# Redesigning a nanobody against a Teratosphaeriaceae SCP domain-containing protein

The target, an SCP domain-containing protein from Teratosphaeriaceae: MSPSATGAISYTGEALQSAVLNSTNYYRTQHQASGLTWDTTLATYAQDYAEKCLWQHSGGPYGENLAEGYSSPALGIDAWANEEKKYNYAKPKFSESTGHYTQLVWKNTTTVGCGAVQCTNDASNGVNGWYLVCEYTPRGNVEGEYREEVKKPGEGSNDKPGFGGASDPHSGRRLLGALAAAYALLAFCV

The starting nanobody, numbered sequentially along its chain: QVQLVESGGRLVQTGGSLRLSCAASGDTDSIYRMGWFRQAPGKEREFVAAIFLIDGSTYYADSVAGRFTISRDNAKNTVALQMNSLKPEDTAIYYCAARLSYYSGGGLVYWGQGTQVTVSS

Predicted complex (target, then binder):
């Protein structure tokens, strides 16, 4: 499939649900968080809000992540996850530059529902392109809880779903004797 | 915080061309979208063009589509607006705008000081 066609299809119907869950739970698993399940109440709320095509939080009672202009939901979620490189695990707290990441991997959050609209709103606070709105319960980004809720990636977490690279050769050691230490080194995940 | 500095505005004749530039400084790693708005005398500020920095996707107002092109310059923190086939109704102050990937979202759009474009008949 071409990226554009795949992207547009991924935003609609059950494809959106699948794309969101696959990408979200890929990152959550790497960060010691349980996978989320889909919540249709959250999805309906998110879809209704997304139709306003406004680049601002809805002000509702849920955790909320917003993305605009990505060709697929997975790319939007990747952008949220990539904020991790700015997150300071030694001084865990909210930051404007990491708030999407911390919600994405918030351990206590159990459900997600998203909506998406292809927007053309030329207002200064308007959205252009695909607008992805995701709602989370229980909400994350609660002050005082970051240390417990946001965990470092585990071994092998640098790969995305569909990991295709050969793992490092542990190889050269297979070694003799019955005592090969744990084939150390790198977890190979797909 | 981000600072935006526009340049290139001047007087040109109808049918002429002009290139505007906008350079960003400050927390530029957080910028994901840059664009241009304009405001003519007695009118509200209106959208002109935007570019998403990750993939280069562009969007244009109908009034400028086909005549204006927004692009990134060699520096990733600089965008340009190439304006061709200029008309007197393109006369306006042109403002650079940036959106940052901050969690709080669109509560903050960063604006430059504006650069004047005047198209004479």
């Amino acid at each position: 499939m071409s990226p554009s066609a795949t992207g547009a299809i991924s935003y609609t119907g059950e494809a959106l649900q699948s794309a969101v869950l696959n990408s979200t739970n890929y990152y959550r698993t790497q960060h010691q968080a349980s996978g989320l399940t889909w919540d249709t109440t959250l999805a309906t709320y998110a879809q209704d809000y997304a139709e306003k095509c406004l680049w601002q939080h809805s002000g509702g009672p849920y955790g909320e992540n917003l993305a605009e202009g990505y060709s697929s939901p997975a790319l939007g979620i990747d952008a949220w996850a990539n904020e991790e490189k700015k997150y300071n695990y030694a001084k865990p707290k909210f930051s404007e530059s990491t708030g999407h990441y911390t919600q994405l991997v918030w351990k206590n959050t159990t459900t997600v529902g998203c909506g998406a609209v292809q927007c053309t709103n030329d207002a200064s606070n308007g959205v252009n392109g695909w607008y992805l709105v995701c709602e989370y319960t229980p909400r994350g980004n609660v002050e005082g809880e970051y240390r417990e809720e946001v965990k470092k990636p585990g071994e092998g977490s640098n790969d995305k779903p569909g990991f295709g690279g050969a793992s490092d050769p542990h190889s050269g050691r297979r070694l003799l004797g019955a005592l090969a230490a744990a084939y150390a080194l790198l977890a190979f995940c797909v | 915080q981000v600072q935006l500095v526009e340049s290139g505005g001047r007087l040109v004749q109808t049918g002429g061309s002009l290139r505007l530039s906008c350079a960003a400084s400050g927390d530029t790693d957080s910028i994901y979208r840059m664009g241009w708005f304009r405001q003519a005398p007695g009118k509200e500020r209106e959208f002109v063009a935007a570019i998403f920095l990750i993939d280069g996707s562009t969007y244009y107002a109908d009034s400028v589509a086909g005549r204006f092109t927004i692009s990134r310059d060699n520096a990733k923190n600089t965008v340009a607006l190439q304006m061709n086939s200029l008309k007197p109704e393109d006369t306006a102050i042109y403002y650079c705008a940036a959106r940052l990937s901050y969690y709080s979202g669109g509560g903050l759009v960063y604006w430059g000081q504006g650069t004047q474009v005047t198209v004479s008949s």

All the structures and outcomes here come from model predictions rather than from experiments.

## Step 1: I54L and Y102W

Pairing I54L in CDR2 with Y102W in CDR3 gives a design that ranks lower than the start. The binder's Leu54 rests against target Tyr70 as the isoleucine did, and Trp102 takes over the tyrosine's place beside target Glu96. With the partners unchanged, the contacts do not explain the drop.

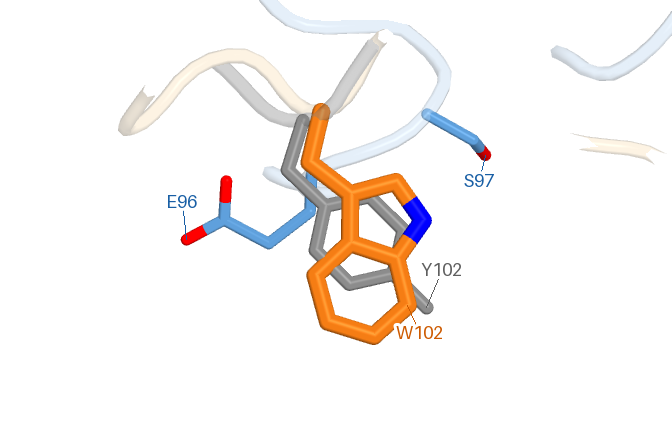
Y102W beside target Glu96 and Ser97, with the old side chain in gray, the new one in orange and target residues in blue. In every panel, a dashed line is a polar contact in that particular model; a bond that most other predictions lack is treated as absent in the text.

## Step 2: Y32G

With Y32G in CDR1, the nanobody is expected to be a much weaker binder. Its Tyr32 lies against target Trp55 and Glu68 and hydrogen bonds to both. Glycine leaves no side chain to do either job, and the model finds no reliable binding arrangement. Lost bulk and a floppier loop could both contribute.

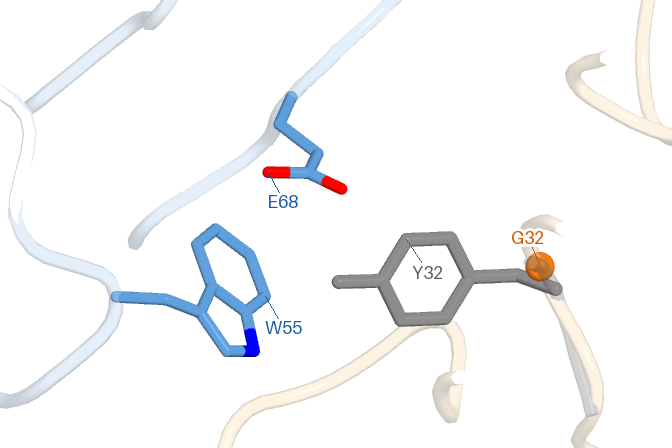
Y32G with target Trp55 and Glu68.

## Step 3: Y102H and S104K

The CDR3 substitutions Y102H and S104K are strongly disfavored by the calculation. His102 still leans on target Glu96. Lys104 keeps the backbone hydrogen bond to that glutamate and lies along it and target Phe94, but gives up the serine's side-chain hydrogen bond. Despite its positive charge, it forms no salt bridge. The lost hydroxyl may matter, though the histidine could share the blame.

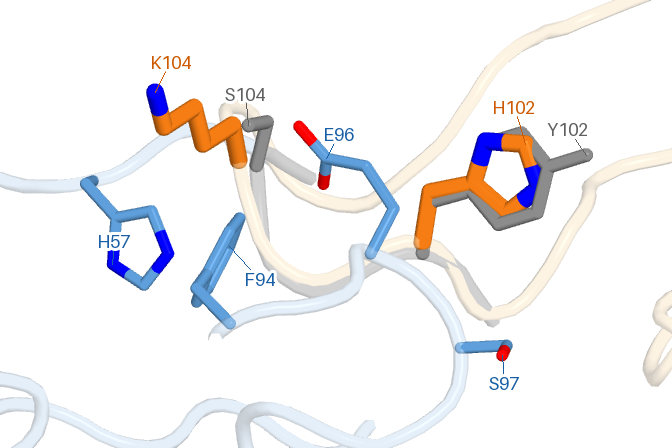
S104K and Y102H near target His57, Phe94 and Glu96.

## Step 4: F52Y and Y59N

F52Y and Y59N, both in CDR2, come out behind in the prediction. Tyr52 adds hydrogen bonds to target Glu68 and the Asn128 backbone, while losing the phenylalanine's contact with Gly69. Asn59 also hydrogen bonds to Asn128, but no longer covers it and Gly129 with a ring. New polar bonds must compete with water, so they may not repay the lost packing.

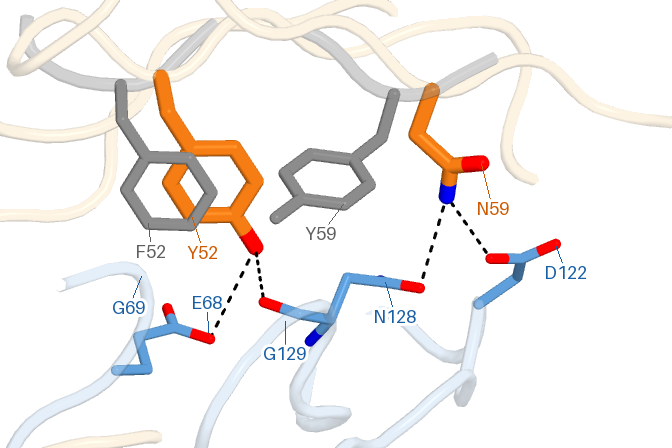
F52Y and Y59N around target Glu68, Gly69, Asn128 and Gly129.

## Step 5: F52I

On its own, F52I is expected to reduce affinity. The binder's Phe52 spans target Glu68 and Gly69, whereas isoleucine sits over Gly69 and Tyr70. Binder Asp55 gains hydrogen bonds to target Ser71, and binder Tyr59 to the Gly69 backbone, yet these do not compensate. A flat ring that reaches Glu68 seems to fit better than a branched chain.

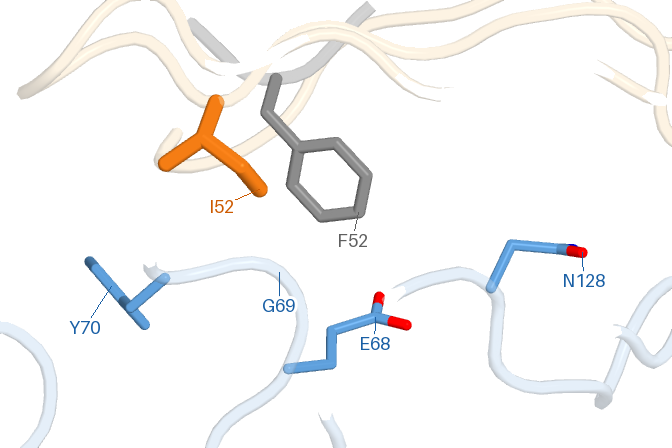
F52I alongside target Glu68, Gly69 and Tyr70.

## Step 6: Y32V and R99F

Combining Y32V with R99F in CDR3 ranks far lower. The binder's Arg99 lies against target Trp55, forms a salt bridge with Glu68 and hydrogen bonds to the backbone of Ser124 and Gly126. Phenylalanine only grazes these residues, and Val32 hardly reaches Glu68 or Tyr70. Despite gains elsewhere, including a salt bridge from binder Asp27 to target Lys86, weakening both positions together appears too costly.

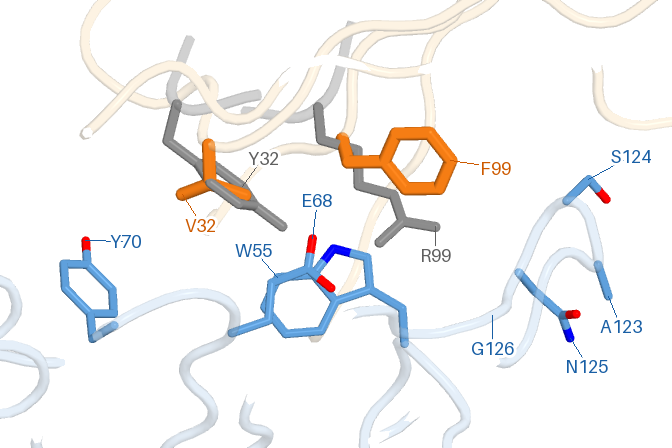
R99F and Y32V near target Trp55, Glu68, Tyr70, Ser124 and Gly126.

## Step 7: Y32L

Y32L is expected to enhance affinity, and this design becomes the current lead. Leucine gives up the tyrosine's hydrogen bonds and nestles against target Trp55 and Tyr70. Binder Arg33 also gains a hydrogen bond to the target's Gly126 backbone, and binder Phe52 reaches Asn128. Read alongside the glycine result, this suggests that position 32 needs well-fitted hydrophobic bulk more than a hydroxyl.

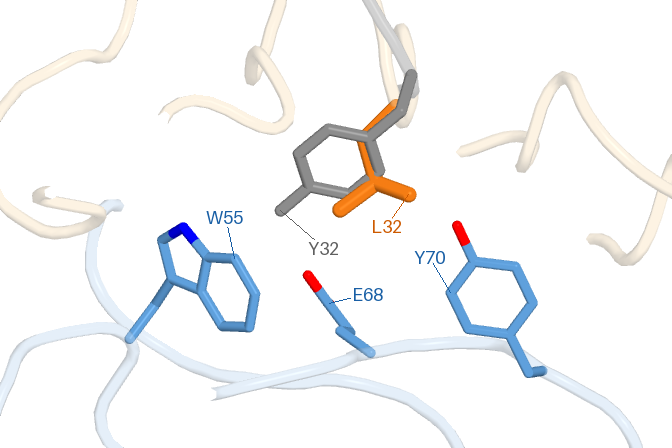
Y32L with target Trp55, Glu68 and Tyr70.

## Step 8: Y59V and Y102A

Y59V and Y102A together fall far behind the current lead in the prediction. Val59 still meets target Asn128 but misses Gly129, while Ala102 only brushes Glu96 and His100. The binder's Ser30 loses its hydrogen bond to target Lys86, and the Arg33 and Phe52 gains from step 7 disappear. Framework Phe47 adds contacts, but neighboring Glu46 comes close to the like charge of target Asp122. Either missing ring could be behind the decline.

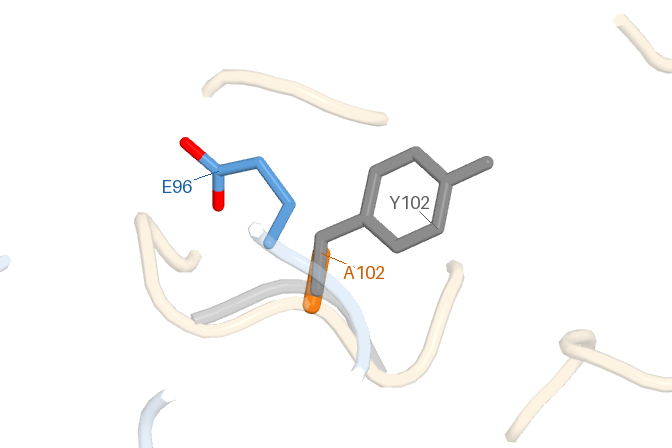
Y102A next to target Glu96.

## Step 9: L100S

The calculation heavily disfavors L100S in CDR3. Neither leucine nor serine makes more than glancing contact with target Trp55, so direct interactions explain little. However, binder Ser30 and Arg33 lose their hydrogen bonds to target Lys86 and Gly126. Leu100 may support the nanobody's own loops, holding other residues in position.

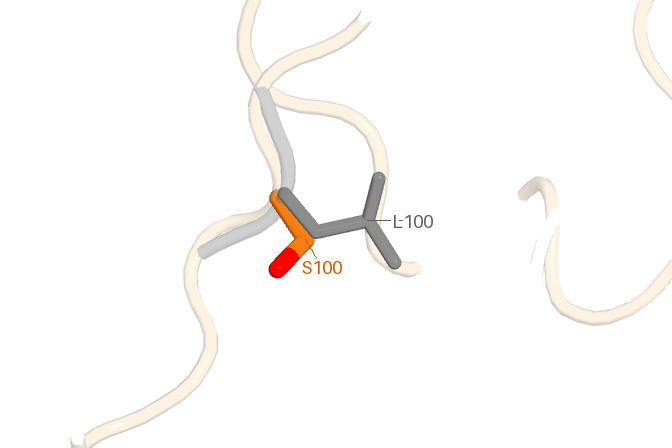
L100S, with no target residue near enough to be drawn.

## Step 10: F52I and Y103S

A design carrying F52I and Y103S is expected to be a far weaker binder. Its parent's Tyr103 sits among target His57, Phe94, Glu96, Gly99 and His100. Serine finds backbone hydrogen bonds there but loses the packing with His57, Phe94 and Glu96, while Ile52 makes only faint contact. The nanobody shifts, breaking the backbone bond between its Gly106 and target Trp55. F52I alone was a smaller setback, on an earlier lead, so the missing Tyr103 ring probably adds to the damage.

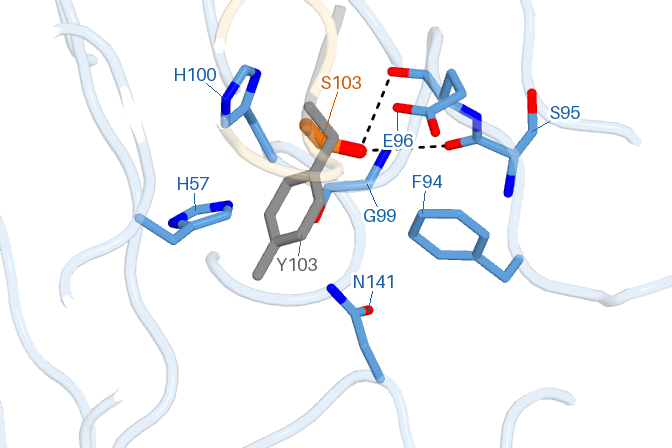
Y103S among target His57, Phe94, Glu96, Gly99 and His100.

## Step 11: R99K

The charge-preserving substitution R99K ranks lower. Lysine keeps the contact with target Trp55, the Glu68 salt bridge and the Gly126 backbone bond, but drops the bond to Ser124. The binder moves, its Arg33 letting go of Gly126 and its Tyr59 of Asn128 and Gly129. Arginine's broad guanidinium group can apparently tie together partners that a single amine cannot.

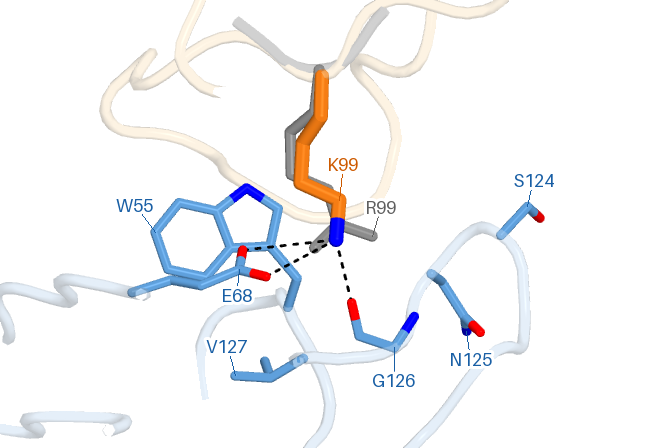
R99K with target Trp55, Glu68, Ser124 and Gly126.

## Step 12: Y103F

Y103F leaves the ranking essentially unchanged, and the current lead keeps its tyrosine. Phenylalanine fills the same pocket and preserves the binder's backbone hydrogen bonds to target His57 and Glu96. Only the hydroxyl's bond to the Glu64 backbone goes missing, which suggests that the ring does most of this side chain's work.

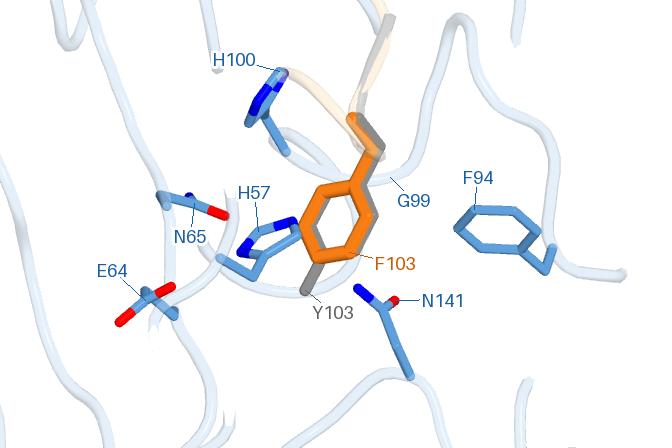
Y103F surrounded by target His57, Glu64, Phe94, Gly99 and His100.

## Step 13: R99Y

R99Y is expected to reduce affinity sharply, and the model cannot place the nanobody with any certainty. Tyrosine can donate a hydrogen bond, but it has no positive charge for target Glu68. Its rigid ring is also unlikely to match arginine's reach to the backbone of Ser124 and Gly126.

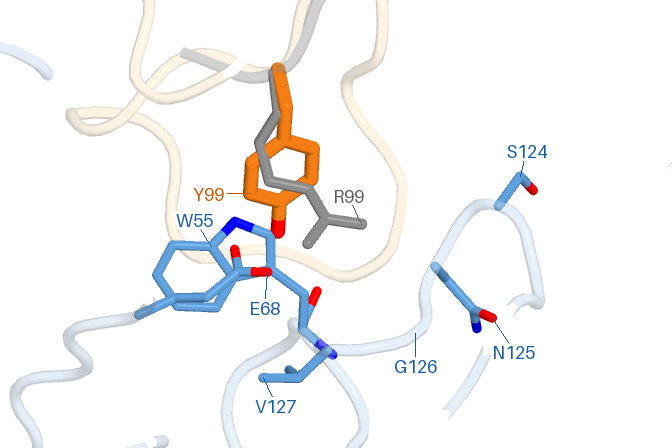
R99Y laid onto the earlier design's pose, near target Trp55, Glu68, Ser124 and Gly126.

## Step 14: Y102G and Y103W

The prediction puts Y102G with Y103W behind the current lead. Trp103 keeps most of the tyrosine's pocket contacts and adds a hydrogen bond to target Asn65. However, it stops packing against Glu96, which Gly102 scarcely reaches either. Binder Leu108 moves onto that glutamate, while Arg33 loses its bond to target Gly126 and framework Trp111 leaves Ser124. The pocket seems able to hold a larger ring, but the two effects cannot be separated.

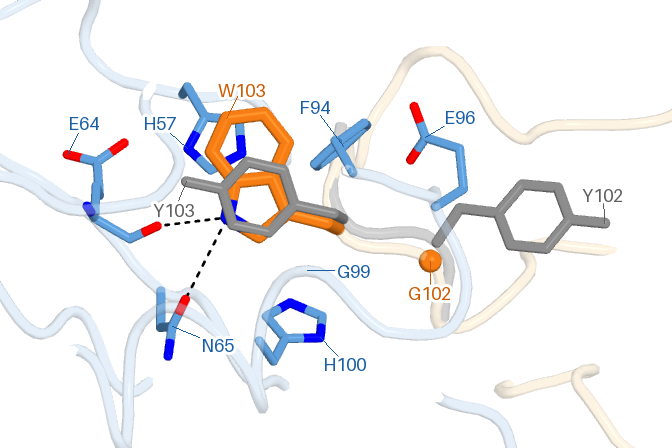
Y103W and Y102G near target His57, Asn65, Phe94, Glu96 and His100.

## Step 15: R33S and R99Q

R33S in CDR1 together with R99Q ranks much lower, and no dependable model of the complex emerges. In the current lead, both arginines form salt bridges with target Glu68 and hydrogen bond to the Gly126 backbone. Their replacements are polar but shorter and neutral, which probably leaves the glutamate without a charged partner. How much Arg33 matters by itself remains open.

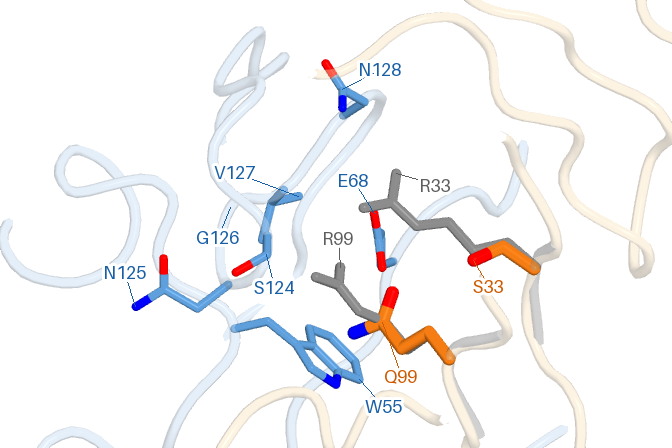
R99Q and R33S laid onto the earlier design's pose, near target Trp55, Glu68, Ser124 and Gly126.

## Step 16: D55S and Y59F

The calculation favors D55S and Y59F in CDR2, and both join Y32L in the current lead. The binder's Asp55 made little contact with target Gly69, whereas serine hydrogen bonds to its backbone. Phe59 covers target Asn128 and Gly129 as the tyrosine did. In CDR3, the backbone bond to target Trp55 passes from Gly106 to Gly107, and Val109 settles against target Ser124. Removing a negative charge near this acidic patch may help, but neither substitution is tested alone.

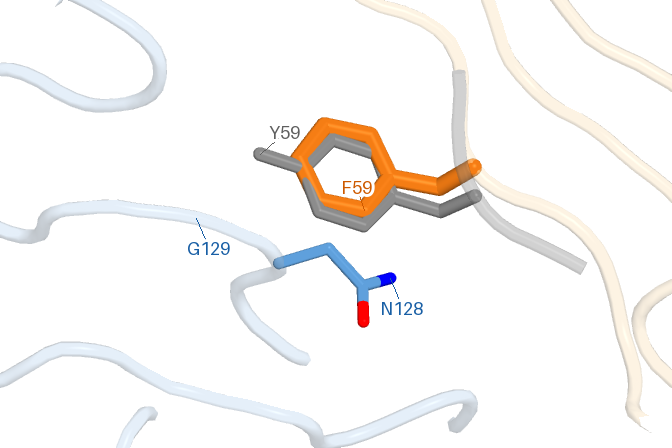
Y59F against target Asn128 and Gly129.

## Step 17: F52Y and I54G

F52Y with I54G comes out about level in the prediction, so neither is carried forward. Tyr52 keeps the contacts with target Glu68 and Gly69, reaches Asn128, and hydrogen bonds to Glu68 and the Asn128 backbone. Gly54 gives up what had become a marginal contact with Tyr70. Meanwhile, binder Arg33 loses its Glu68 salt bridge and Val109 leaves target Ser124, so gains and losses may cancel. Tyrosine's tolerance here hints that Y59N drove the drop in step 4.

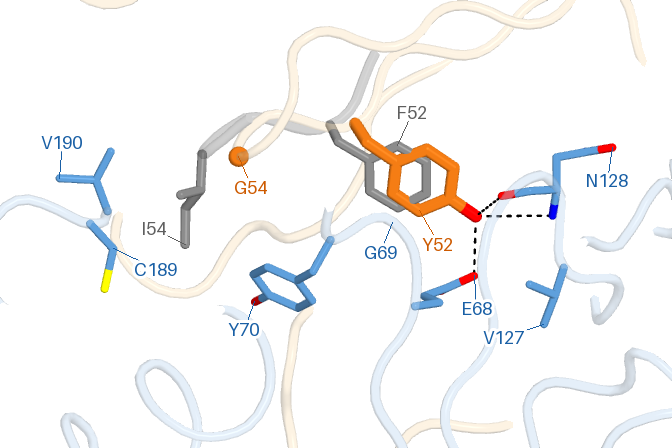
F52Y and I54G near target Glu68, Gly69, Tyr70 and Asn128.

## Step 18: R99V

With R99V, the nanobody is expected to be a much weaker binder, and its position on the target becomes uncertain. Short, nonpolar valine can supply neither the salt bridge to target Glu68 nor the side-chain hydrogen bonds to the backbone of Ser124 and Gly126.

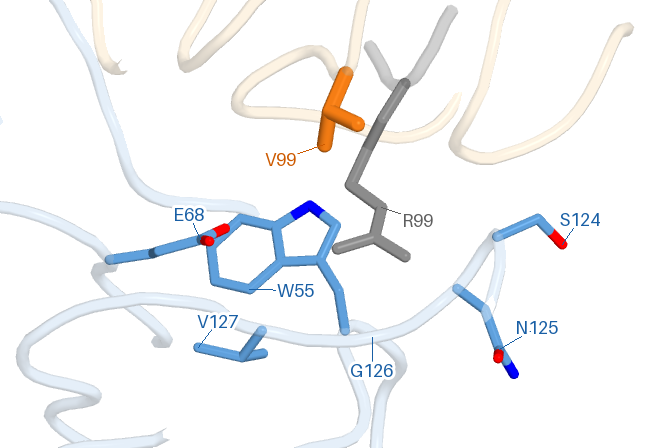
R99V with target Trp55, Glu68, Ser124 and Gly126.

## The final design

The best design overall is the one from step 16, carrying Y32L, D55S and Y59F. It ranks higher than the start, and its interface is predicted with confidence.

Its sequence: QVQLVESGGRLVQTGGSLRLSCAASGDTDSILRMGWFRQAPGKEREFVAAIFLISGSTFYADSVAGRFTISRDNAKNTVALQMNSLKPEDTAIYYCAARLSYYSGGGLVYWGQGTQVTVSS

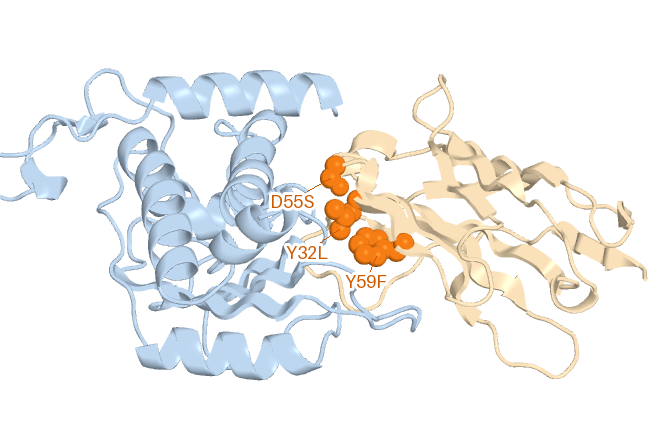
The final complex, with the target in pale blue, the binder in pale orange and side chains that differ from the start as orange spheres.

## What this target wants from a binder

The predictions most clearly favor arginine at binder position 99, where it links target Trp55, Glu68 and the Ser124–Gly126 backbone. Even lysine ranks lower, and every design with a neutral residue there falls far behind. Arg33 offers Glu68 further positive charge, though it is never changed alone.

At position 103, they favor an aromatic ring for the pocket lined by target His57, Phe94, Gly99 and His100, with tyrosine and phenylalanine about equal. Tyr102 and Ser104 hold target Glu96, and no design that replaces them comes out ahead, although all carry a second substitution.

In the other loops, the calculation prefers leucine at 32 against target Trp55, a ring at 52 over Glu68 and Gly69, and a ring at 59 over Asn128 and Gly129. A small, neutral hydrogen-bonding residue at 55 is favored in combination with Phe59.

The predictions argue against trading well-fitted rings for small side chains, even when new hydrogen bonds appear, and against stripping position 32 to glycine. They also favor keeping Leu100, which seems to support the interface while hardly contacting the target.